Designing a nanobody against a bacterial PIN domain protein

The target is a bacterial PIN domain-containing protein: MILVDTNIIIDFWKQPSEKYKKVFMNEDIAICGIVIAELIHGAKTEKEIKKIIEALDCFTFLNISEKDWFEIGKLLNKLKNKGLNFPFQDGVLSYLAIKNNFAIWTNDKHFDLIQKNIQKLKIYKID

The starting nanobody, numbered sequentially along its chain, is: QVQLQESGGGLVQAGGSLRLSCAASGNLSRILSMGWYRQAPGKEREFVASIFMGIPTFYADSVKGRFTISRDNAKNTVYLQMNSLKPEDTAVYYCAVQKSISSSSRGLQTYWGQGTQVTVSS

A model of the two together, with the target as the first chain:
Amino acid sequence: MILVDTNIIIDFWKQPSEKYKKVFMNEDIAICGIVIAELIHGAKTEKEIKKIIEALDCFTFLNISEKDWFEIGKLLNKLKNKGLNFPFQDGVLSYLAIKNNFAIWTNDKHFDLIQKNIQKLKIYKID
Amino acid sequence: QVQLQESGGGLVQAGGSLRLSCAASGNLSRILSMGWYRQAPGKEREFVASIFMGIPTFYADSVKGRFTISRDNAKNTVYLQMNSLKPEDTAVYYCAVQKSISSSSRGLQTYWGQGTQVTVSS
Repeated sequence: MILVDTNIIIDFWKQPSEKYKKVFMNEDIAICGIVIAELIHGAKTEKEIKKIIEALDCFTFLNISEKDWFEIGKLLNKLKNKGLNFPFQDGVLSYLAIKNNFAIWTNDKHFDLIQKNIQKLKIYKID
Repeated sequence: QVQLQESGGGLVQAGGSLRLSCAASGNLSRILSMGWYRQAPGKEREFVASIFMGIPTFYADSVKGRFTISRDNAKNTVYLQMNSLKPEDTAVYYCAVQKSISSSSRGLQTYWGQGTQVTVSS
């Protein structure tokens, strides 16, 4: 299963490609609350918000428990102690991917660096 | 269970326009795509146009620039505006909905309408 990042969905909506369409059709896609909130935050109208909510209905939602928040904090603290300061949302996505044994689908290079430091992290490469 | 009802087909002269409608009812959760396919006599059913996740649109090369797909989410209705019609556009036009079955099992379920005839005379 694939955990999708915000930038993939935005890129697909702005410049739809057959390559991304095939992934959405053939793979099981998971989404988390951070990505949902980022997409809705970017909307300009209530009509756009409704379209976004309906579009995301086809994905599997991943919840974040109280225990998960503690583990996310520990993960980010561990990376900081190695001199690696990543955006909070990258830590959330990395943790969820590792916990569920999912691959992250993203255009963000930060995850390549996180993977070098946390070998359990899987990154989905289209192609 | 999804039920699809097409309307708006008919006879039109080449260069003319038609607007097809597809009303969807039943369980409309988890829709991945809504769109149109067509089948001419003696030919295989072919893709025409789709709206993917309610936002991006895709078109067959043969209809780009002439056909426009749109969706009215409030009515659960998809439209196909067909302009500059050609005799080769003559076919039965089918509405299709593809649903994501779930996270538990893979794949898509496709639901089809009964079709509406479009005939373009030269």

All the structures and effects on binding that follow come from computation rather than experiment.

Step 1. We change the binder's Leu32, in CDR1, to Glu, and this is predicted to be damaging. The leucine rests against the target's Met25, whereas the variant cannot be placed reliably on the target. A charged carboxylate is probably a poor partner for that hydrophobic side chain, so the starting design remains our baseline.

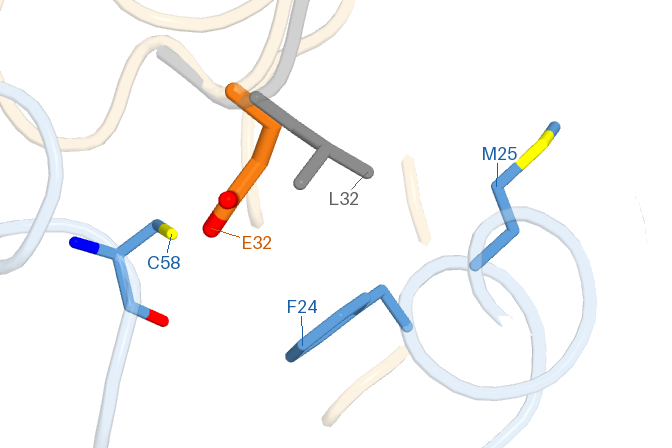
Leu32 to Glu, overlaid on the earlier pose near Phe24, Met25 and Cys58, with the old side chain gray, the new one orange and target residues blue. The close-ups each come from a single predicted structure, whose polar contacts are dashed; a bond that most other predictions lack is treated as absent in the text.

Step 2. In CDR2, Ile55 to Lys is predicted to be tolerated, with no real gain. Both side chains lie against the target's Trp13, and lysine's long carbon stem can plausibly stand in for isoleucine there. We keep the baseline.

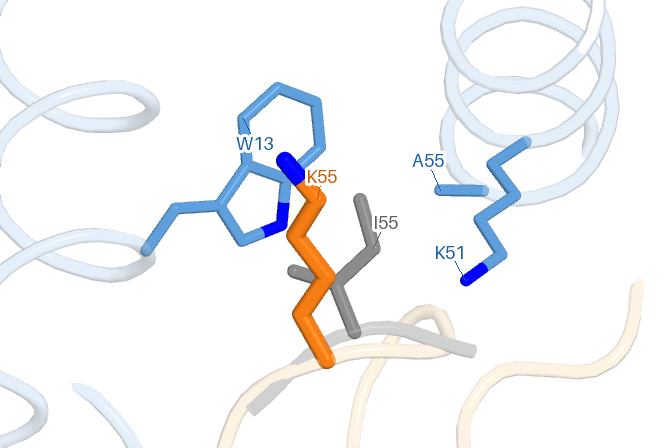
Ile55 to Lys beside target residues Trp13, Lys51 and Ala55.

Step 3. Three substitutions together, Leu32 to Ile, Pro56 to Val and Phe58 to Val, are predicted to be damaging. In the baseline, Leu32 meets the target's Met25, Pro56 nestles against its Phe12, Trp13 and Pro16, and Phe58 spans its Phe12, Pro16, Ser17, Glu18 and Lys21. The variant yields no dependable pose. Hydrophobicity alone seems insufficient without the matching shape, though we cannot single out one substitution.

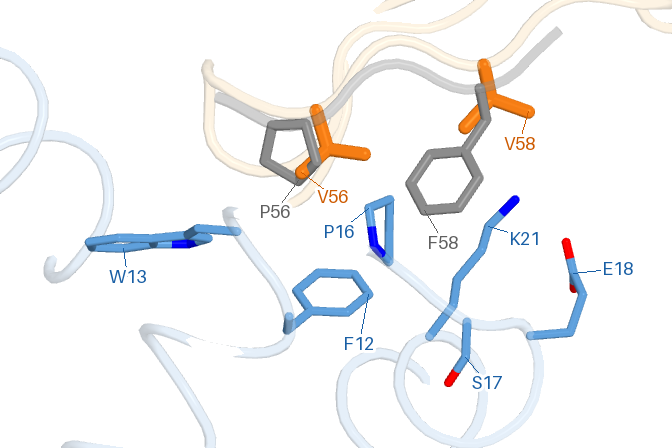
Phe58 to Val and Pro56 to Val near target residues Phe12, Trp13, Pro16 and Lys21.

Step 4. Ser50 to Asn, in CDR2, is predicted to be neutral. Either small polar residue only grazes the target's Lys21, so little seems to be at stake. Serine stays.

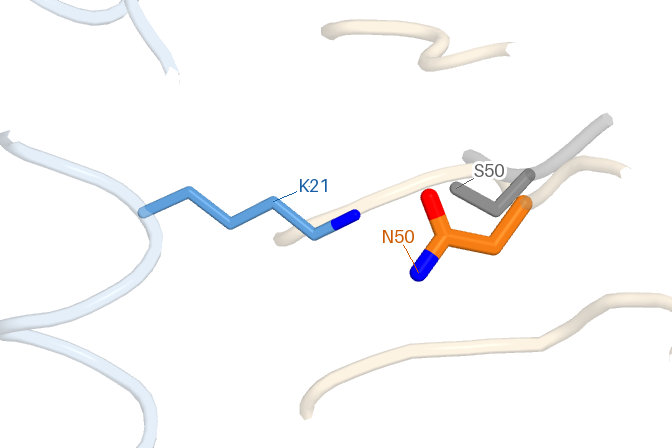
Ser50 to Asn next to the target's Lys21.

Step 5. Turning to CDR3, Ser100 to Val is predicted to be advantageous. Valine, like serine, only brushes the target's Cys58, so the contacts do not explain the gain, although a nonpolar group may suit that neighbour better. This variant becomes the baseline.

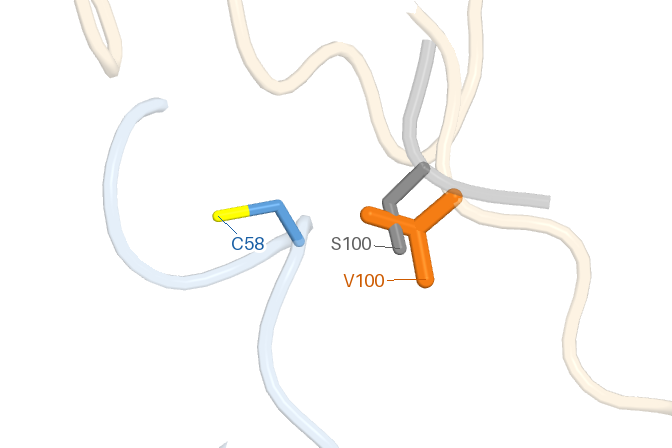
Ser100 to Val next to the target's Cys58.

Step 6. Pairing Ser29 to Ala with Phe58 to Lys is predicted to be damaging. Ser29, in CDR1, hardly reaches the target's Asp57, while Phe58 covers its Phe12, Pro16, Glu18 and Lys21. With both replaced, the binder's position becomes uncertain. Trading the ring for a charge is the likelier cause, but the pair cannot establish that.

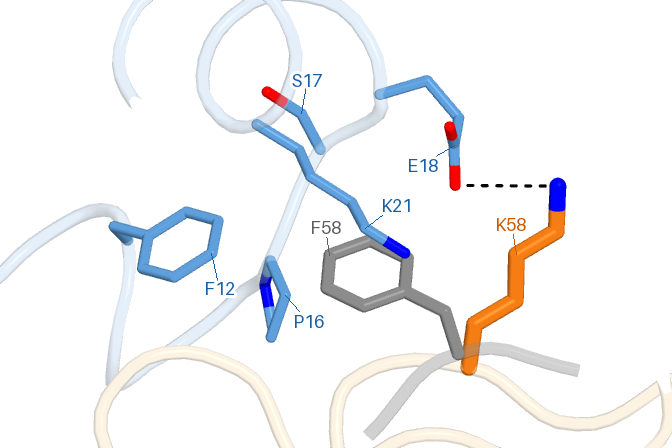
Phe58 to Lys among target residues Phe12, Pro16, Glu18 and Lys21.

Step 7. The CDR3 substitution Arg106 to Lys is predicted to be tolerated. Arginine skims the target's Asn26 and Asp28, and lysine skims only Asp28. The charge is preserved and the contact is marginal either way, which may be why nothing much changes. The baseline stands.

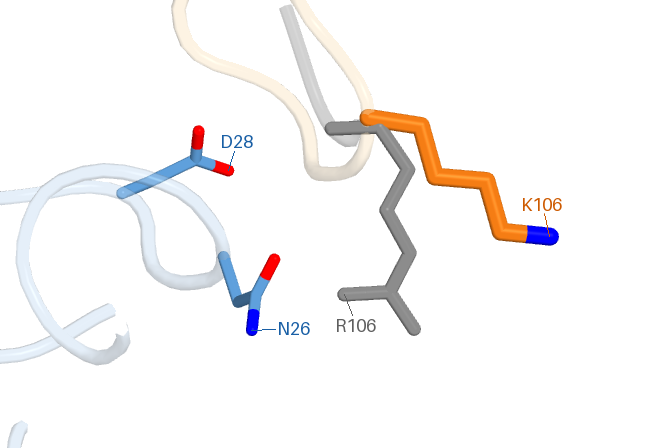
Arg106 to Lys near target residues Asn26 and Asp28.

Step 8. On its own, Phe58 to Ala is predicted to be damaging, and no trustworthy pose emerges. A methyl group cannot cover the target surface from Phe12 and Pro16 across to Glu18 and Lys21. This isolates position 58 and suggests that losing the ring also contributed in steps 3 and 6. We retain phenylalanine.

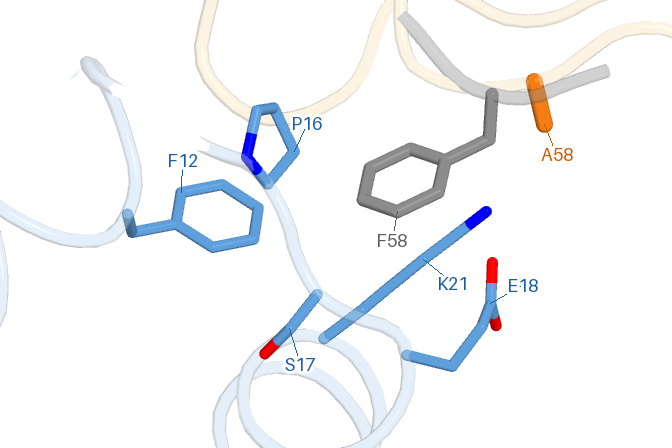
Phe58 to Ala among target residues Phe12, Pro16, Glu18 and Lys21.

Step 9. Gly54 to Ala, in CDR2, combined with Arg106 to Lys, is predicted to be advantageous. Glycine has no consistent contact, but alanine sits against the target's Glu54 and Ala55, and Lys106 now settles against its Asn26. The binder's framework Arg71 gains a salt bridge to that same glutamate. Its Leu32 and Val100 close in on the target's Cys58, while its Met53 lets go of Ala55 and Cys58. Since Lys106 alone was neutral, the alanine probably matters, by itself or in partnership. Both enter the baseline.

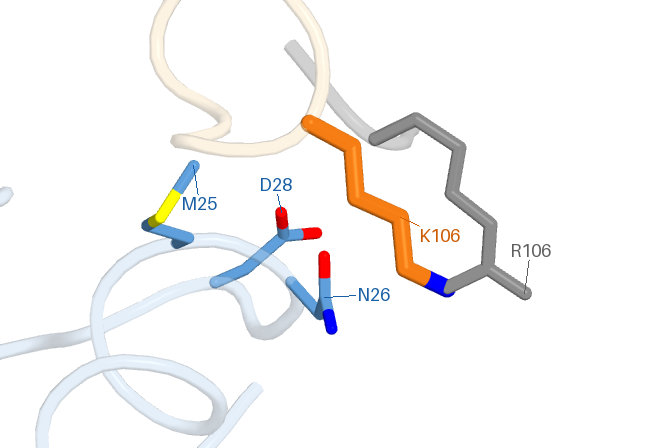
Arg106 to Lys near target residues Met25, Asn26 and Asp28.

Step 10. Ala54 to Tyr, Ser103 to Ile and Lys106 to Leu are together predicted to be severely damaging, leaving no credible pose. Tyrosine may be too large for alanine's place against the target helix at Glu54 and Ala55. Leucine removes a charge beside the target's polar Asn26, and isoleucine replaces a CDR3 serine that scarcely meets its Met1 and Thr60. We cannot apportion the loss, and we keep none of them.

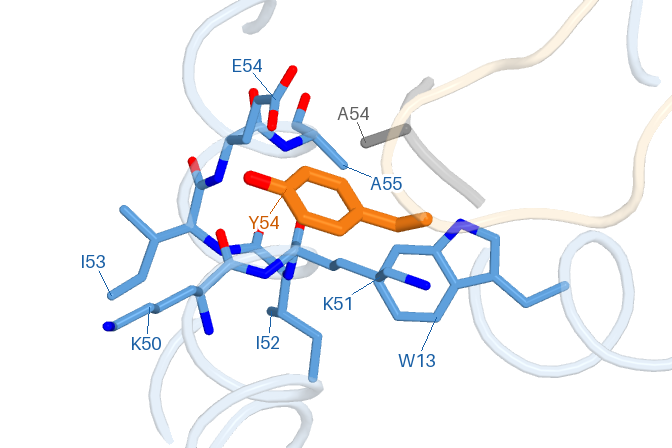
Ala54 to Tyr, overlaid on the earlier pose near target residues Lys51, Glu54 and Ala55.

Step 11. The prediction for Ser29 to Gly with Pro56 to Ile is that they are damaging. Glycine still just reaches the target's Asp57, and isoleucine keeps proline's partners, Phe12, Trp13 and Pro16. Elsewhere contacts are traded: the binder's Arg30, for example, stops leaning on the target's Asp57 and hydrogen-bonds to its Thr60. These exchanges offer no clear explanation. Both substitutions could loosen their loops, and we drop them.

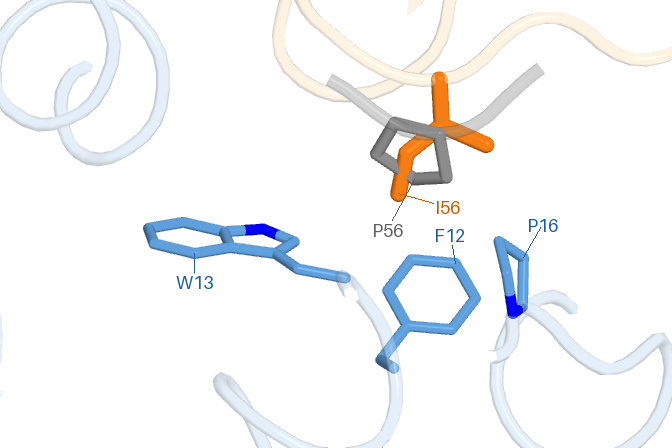
Pro56 to Ile against target residues Phe12, Trp13 and Pro16.

Step 12. Ser104 to Arg, in CDR3, is predicted to be tolerated. Like serine, arginine makes only glancing contact with the target's Asp28, and no salt bridge forms despite the opposite charges. The binder's Leu32 and Val100 slip off the target's Cys58 without apparent cost. The baseline is unchanged.

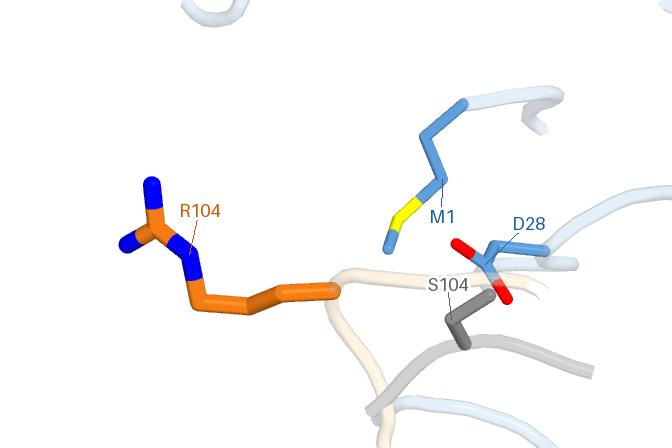
Ser104 to Arg near target residues Met1 and Asp28, with the old binder overlaid on the new pose.

Step 13. Together, Met34 to Thr, Ser103 to Leu and Ser104 to Arg are predicted to be advantageous. Position 34, in CDR1, has no lasting target contact before or after, and Arg104 remains at the fringe of the target's Asp28. Leu103, however, lies against the target's Phe59, a hydrophobic contact that serine lacked, while the binder's Ala54 loses the target's Ala55. Leucine is the most plausible contributor, though this step does not isolate it. All three are carried forward.

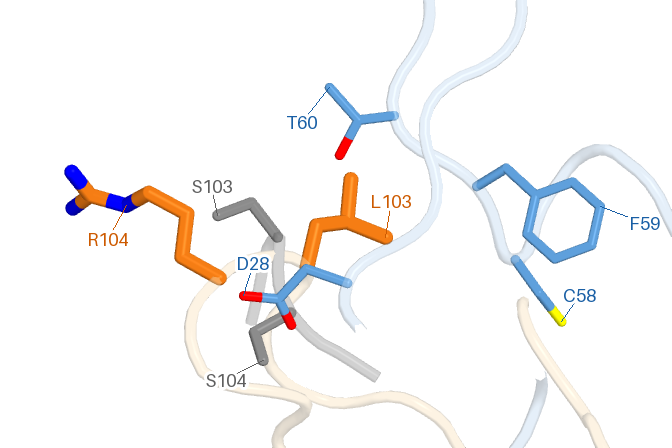
Ser103 to Leu and Ser104 to Arg near target residues Asp28, Phe59 and Thr60.

Step 14. Ile55 to Lys, made on this baseline, is predicted to be advantageous. Isoleucine touches the target's Trp13 and Lys51. Lysine keeps Trp13 and adds a salt bridge to the target's Glu48, apparently using both its stem and its charged tip. That bridge was absent in step 2, so the intervening substitutions may have brought it within reach. We adopt the lysine.

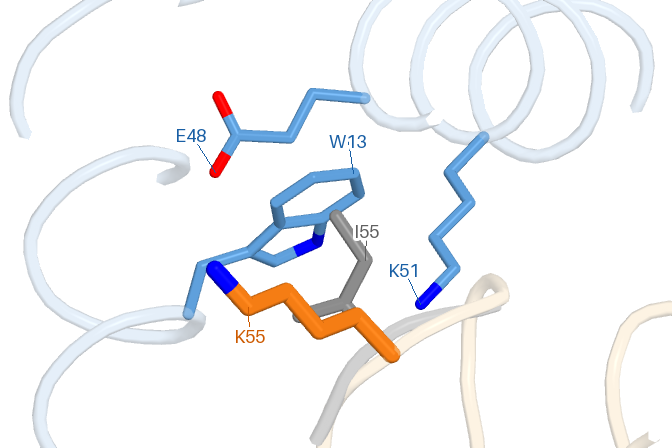
Ile55 to Lys among target residues Trp13, Glu48 and Lys51.

Step 15. Ser102 to Gly with Leu103 to Thr, both in CDR3, is predicted to be strongly damaging. Position 102 stays clear of the target, but threonine gives up leucine's contact with the target's Phe59 and merely grazes its Met1 and Asp28. The binder shifts, and its Lys106 loses the target's Met25, Asn26 and a hydrogen bond to the Phe24 backbone. A more flexible loop without its hydrophobic anchor could account for this. The baseline holds.

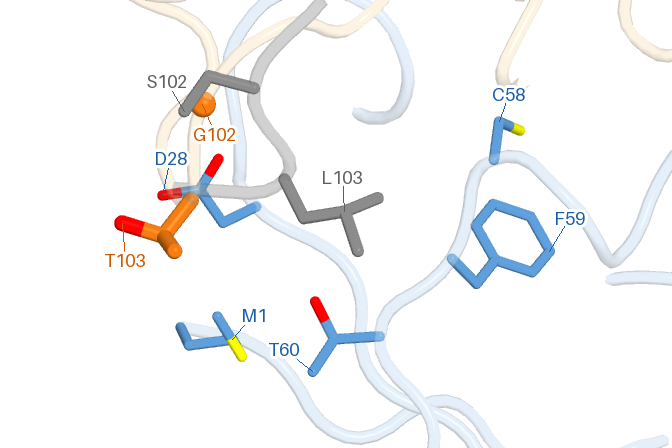
Leu103 to Thr and Ser102 to Gly near target residues Met1, Asp28 and Phe59.

Step 16. Leu103 to Thr alone is predicted to be damaging, though less so than the pair. The contact with the target's Phe59 gives way to a backbone hydrogen bond with its Thr60. The binder's Arg30 gains a backbone hydrogen bond with the target's Asp57, while Lys106 loses one to the target's Glu27 backbone. The new bonds seem not to replace leucine's hydrophobic contact, and the milder loss suggests that Gly102 added harm in step 15. Leucine stays.

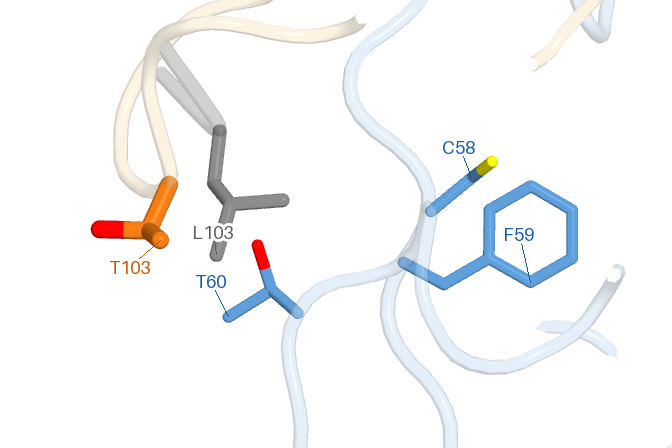
Leu103 to Thr near target residues Cys58, Phe59 and Thr60.

The best design comes from step 14. It carries Thr34, Ala54, Lys55, Val100, Leu103, Arg104 and Lys106, has a confidently modelled interface, and is predicted to bind far better than the starting nanobody.

Its sequence is: QVQLQESGGGLVQAGGSLRLSCAASGNLSRILSTGWYRQAPGKEREFVASIFMAKPTFYADSVKGRFTISRDNAKNTVYLQMNSLKPEDTAVYYCAVQKVISLRSKGLQTYWGQGTQVTVSS

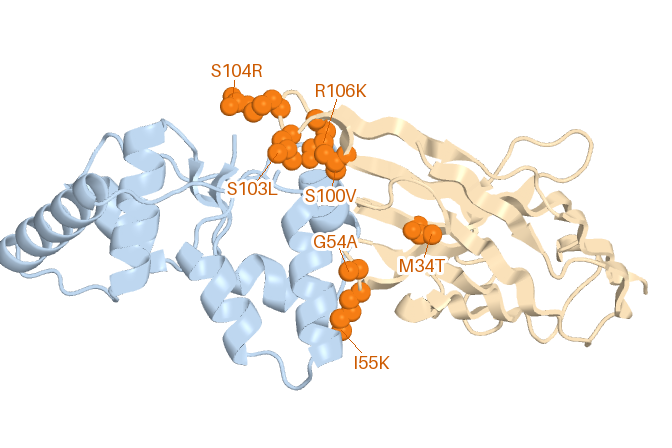
The final complex, with the target pale blue, the binder pale orange and side chains that differ from the start as orange spheres.

What does this target want from a binder? The predictions favor a hydrophobic core supplied by CDR2, with Phe52, Met53, Pro56 and Phe58 gathered around the target's Phe12. The ring at 58 has direct support, whereas 52 and 53 are never varied. They also favor nonpolar side chains around that core: Leu32 against the target's Met25 and Cys58, Val100 against its Cys58, Leu103 against its Phe59, and a small alanine at 54 against its helix.

At the edges, the predictions favor long, positively charged residues with a partner in reach. The binder's Lys55 and Arg71 pair with the target's Glu48 and Glu54, while Arg30 and Lys106 hydrogen-bond to the target's backbone. Binder positions 50 and 104 appear permissive. The things to avoid are a negative charge at 32, loss of the ring at 58 and a small polar residue at 103. Bulk at 54, glycine at 102 and replacing Pro56 also look risky, although each is seen only alongside other substitutions.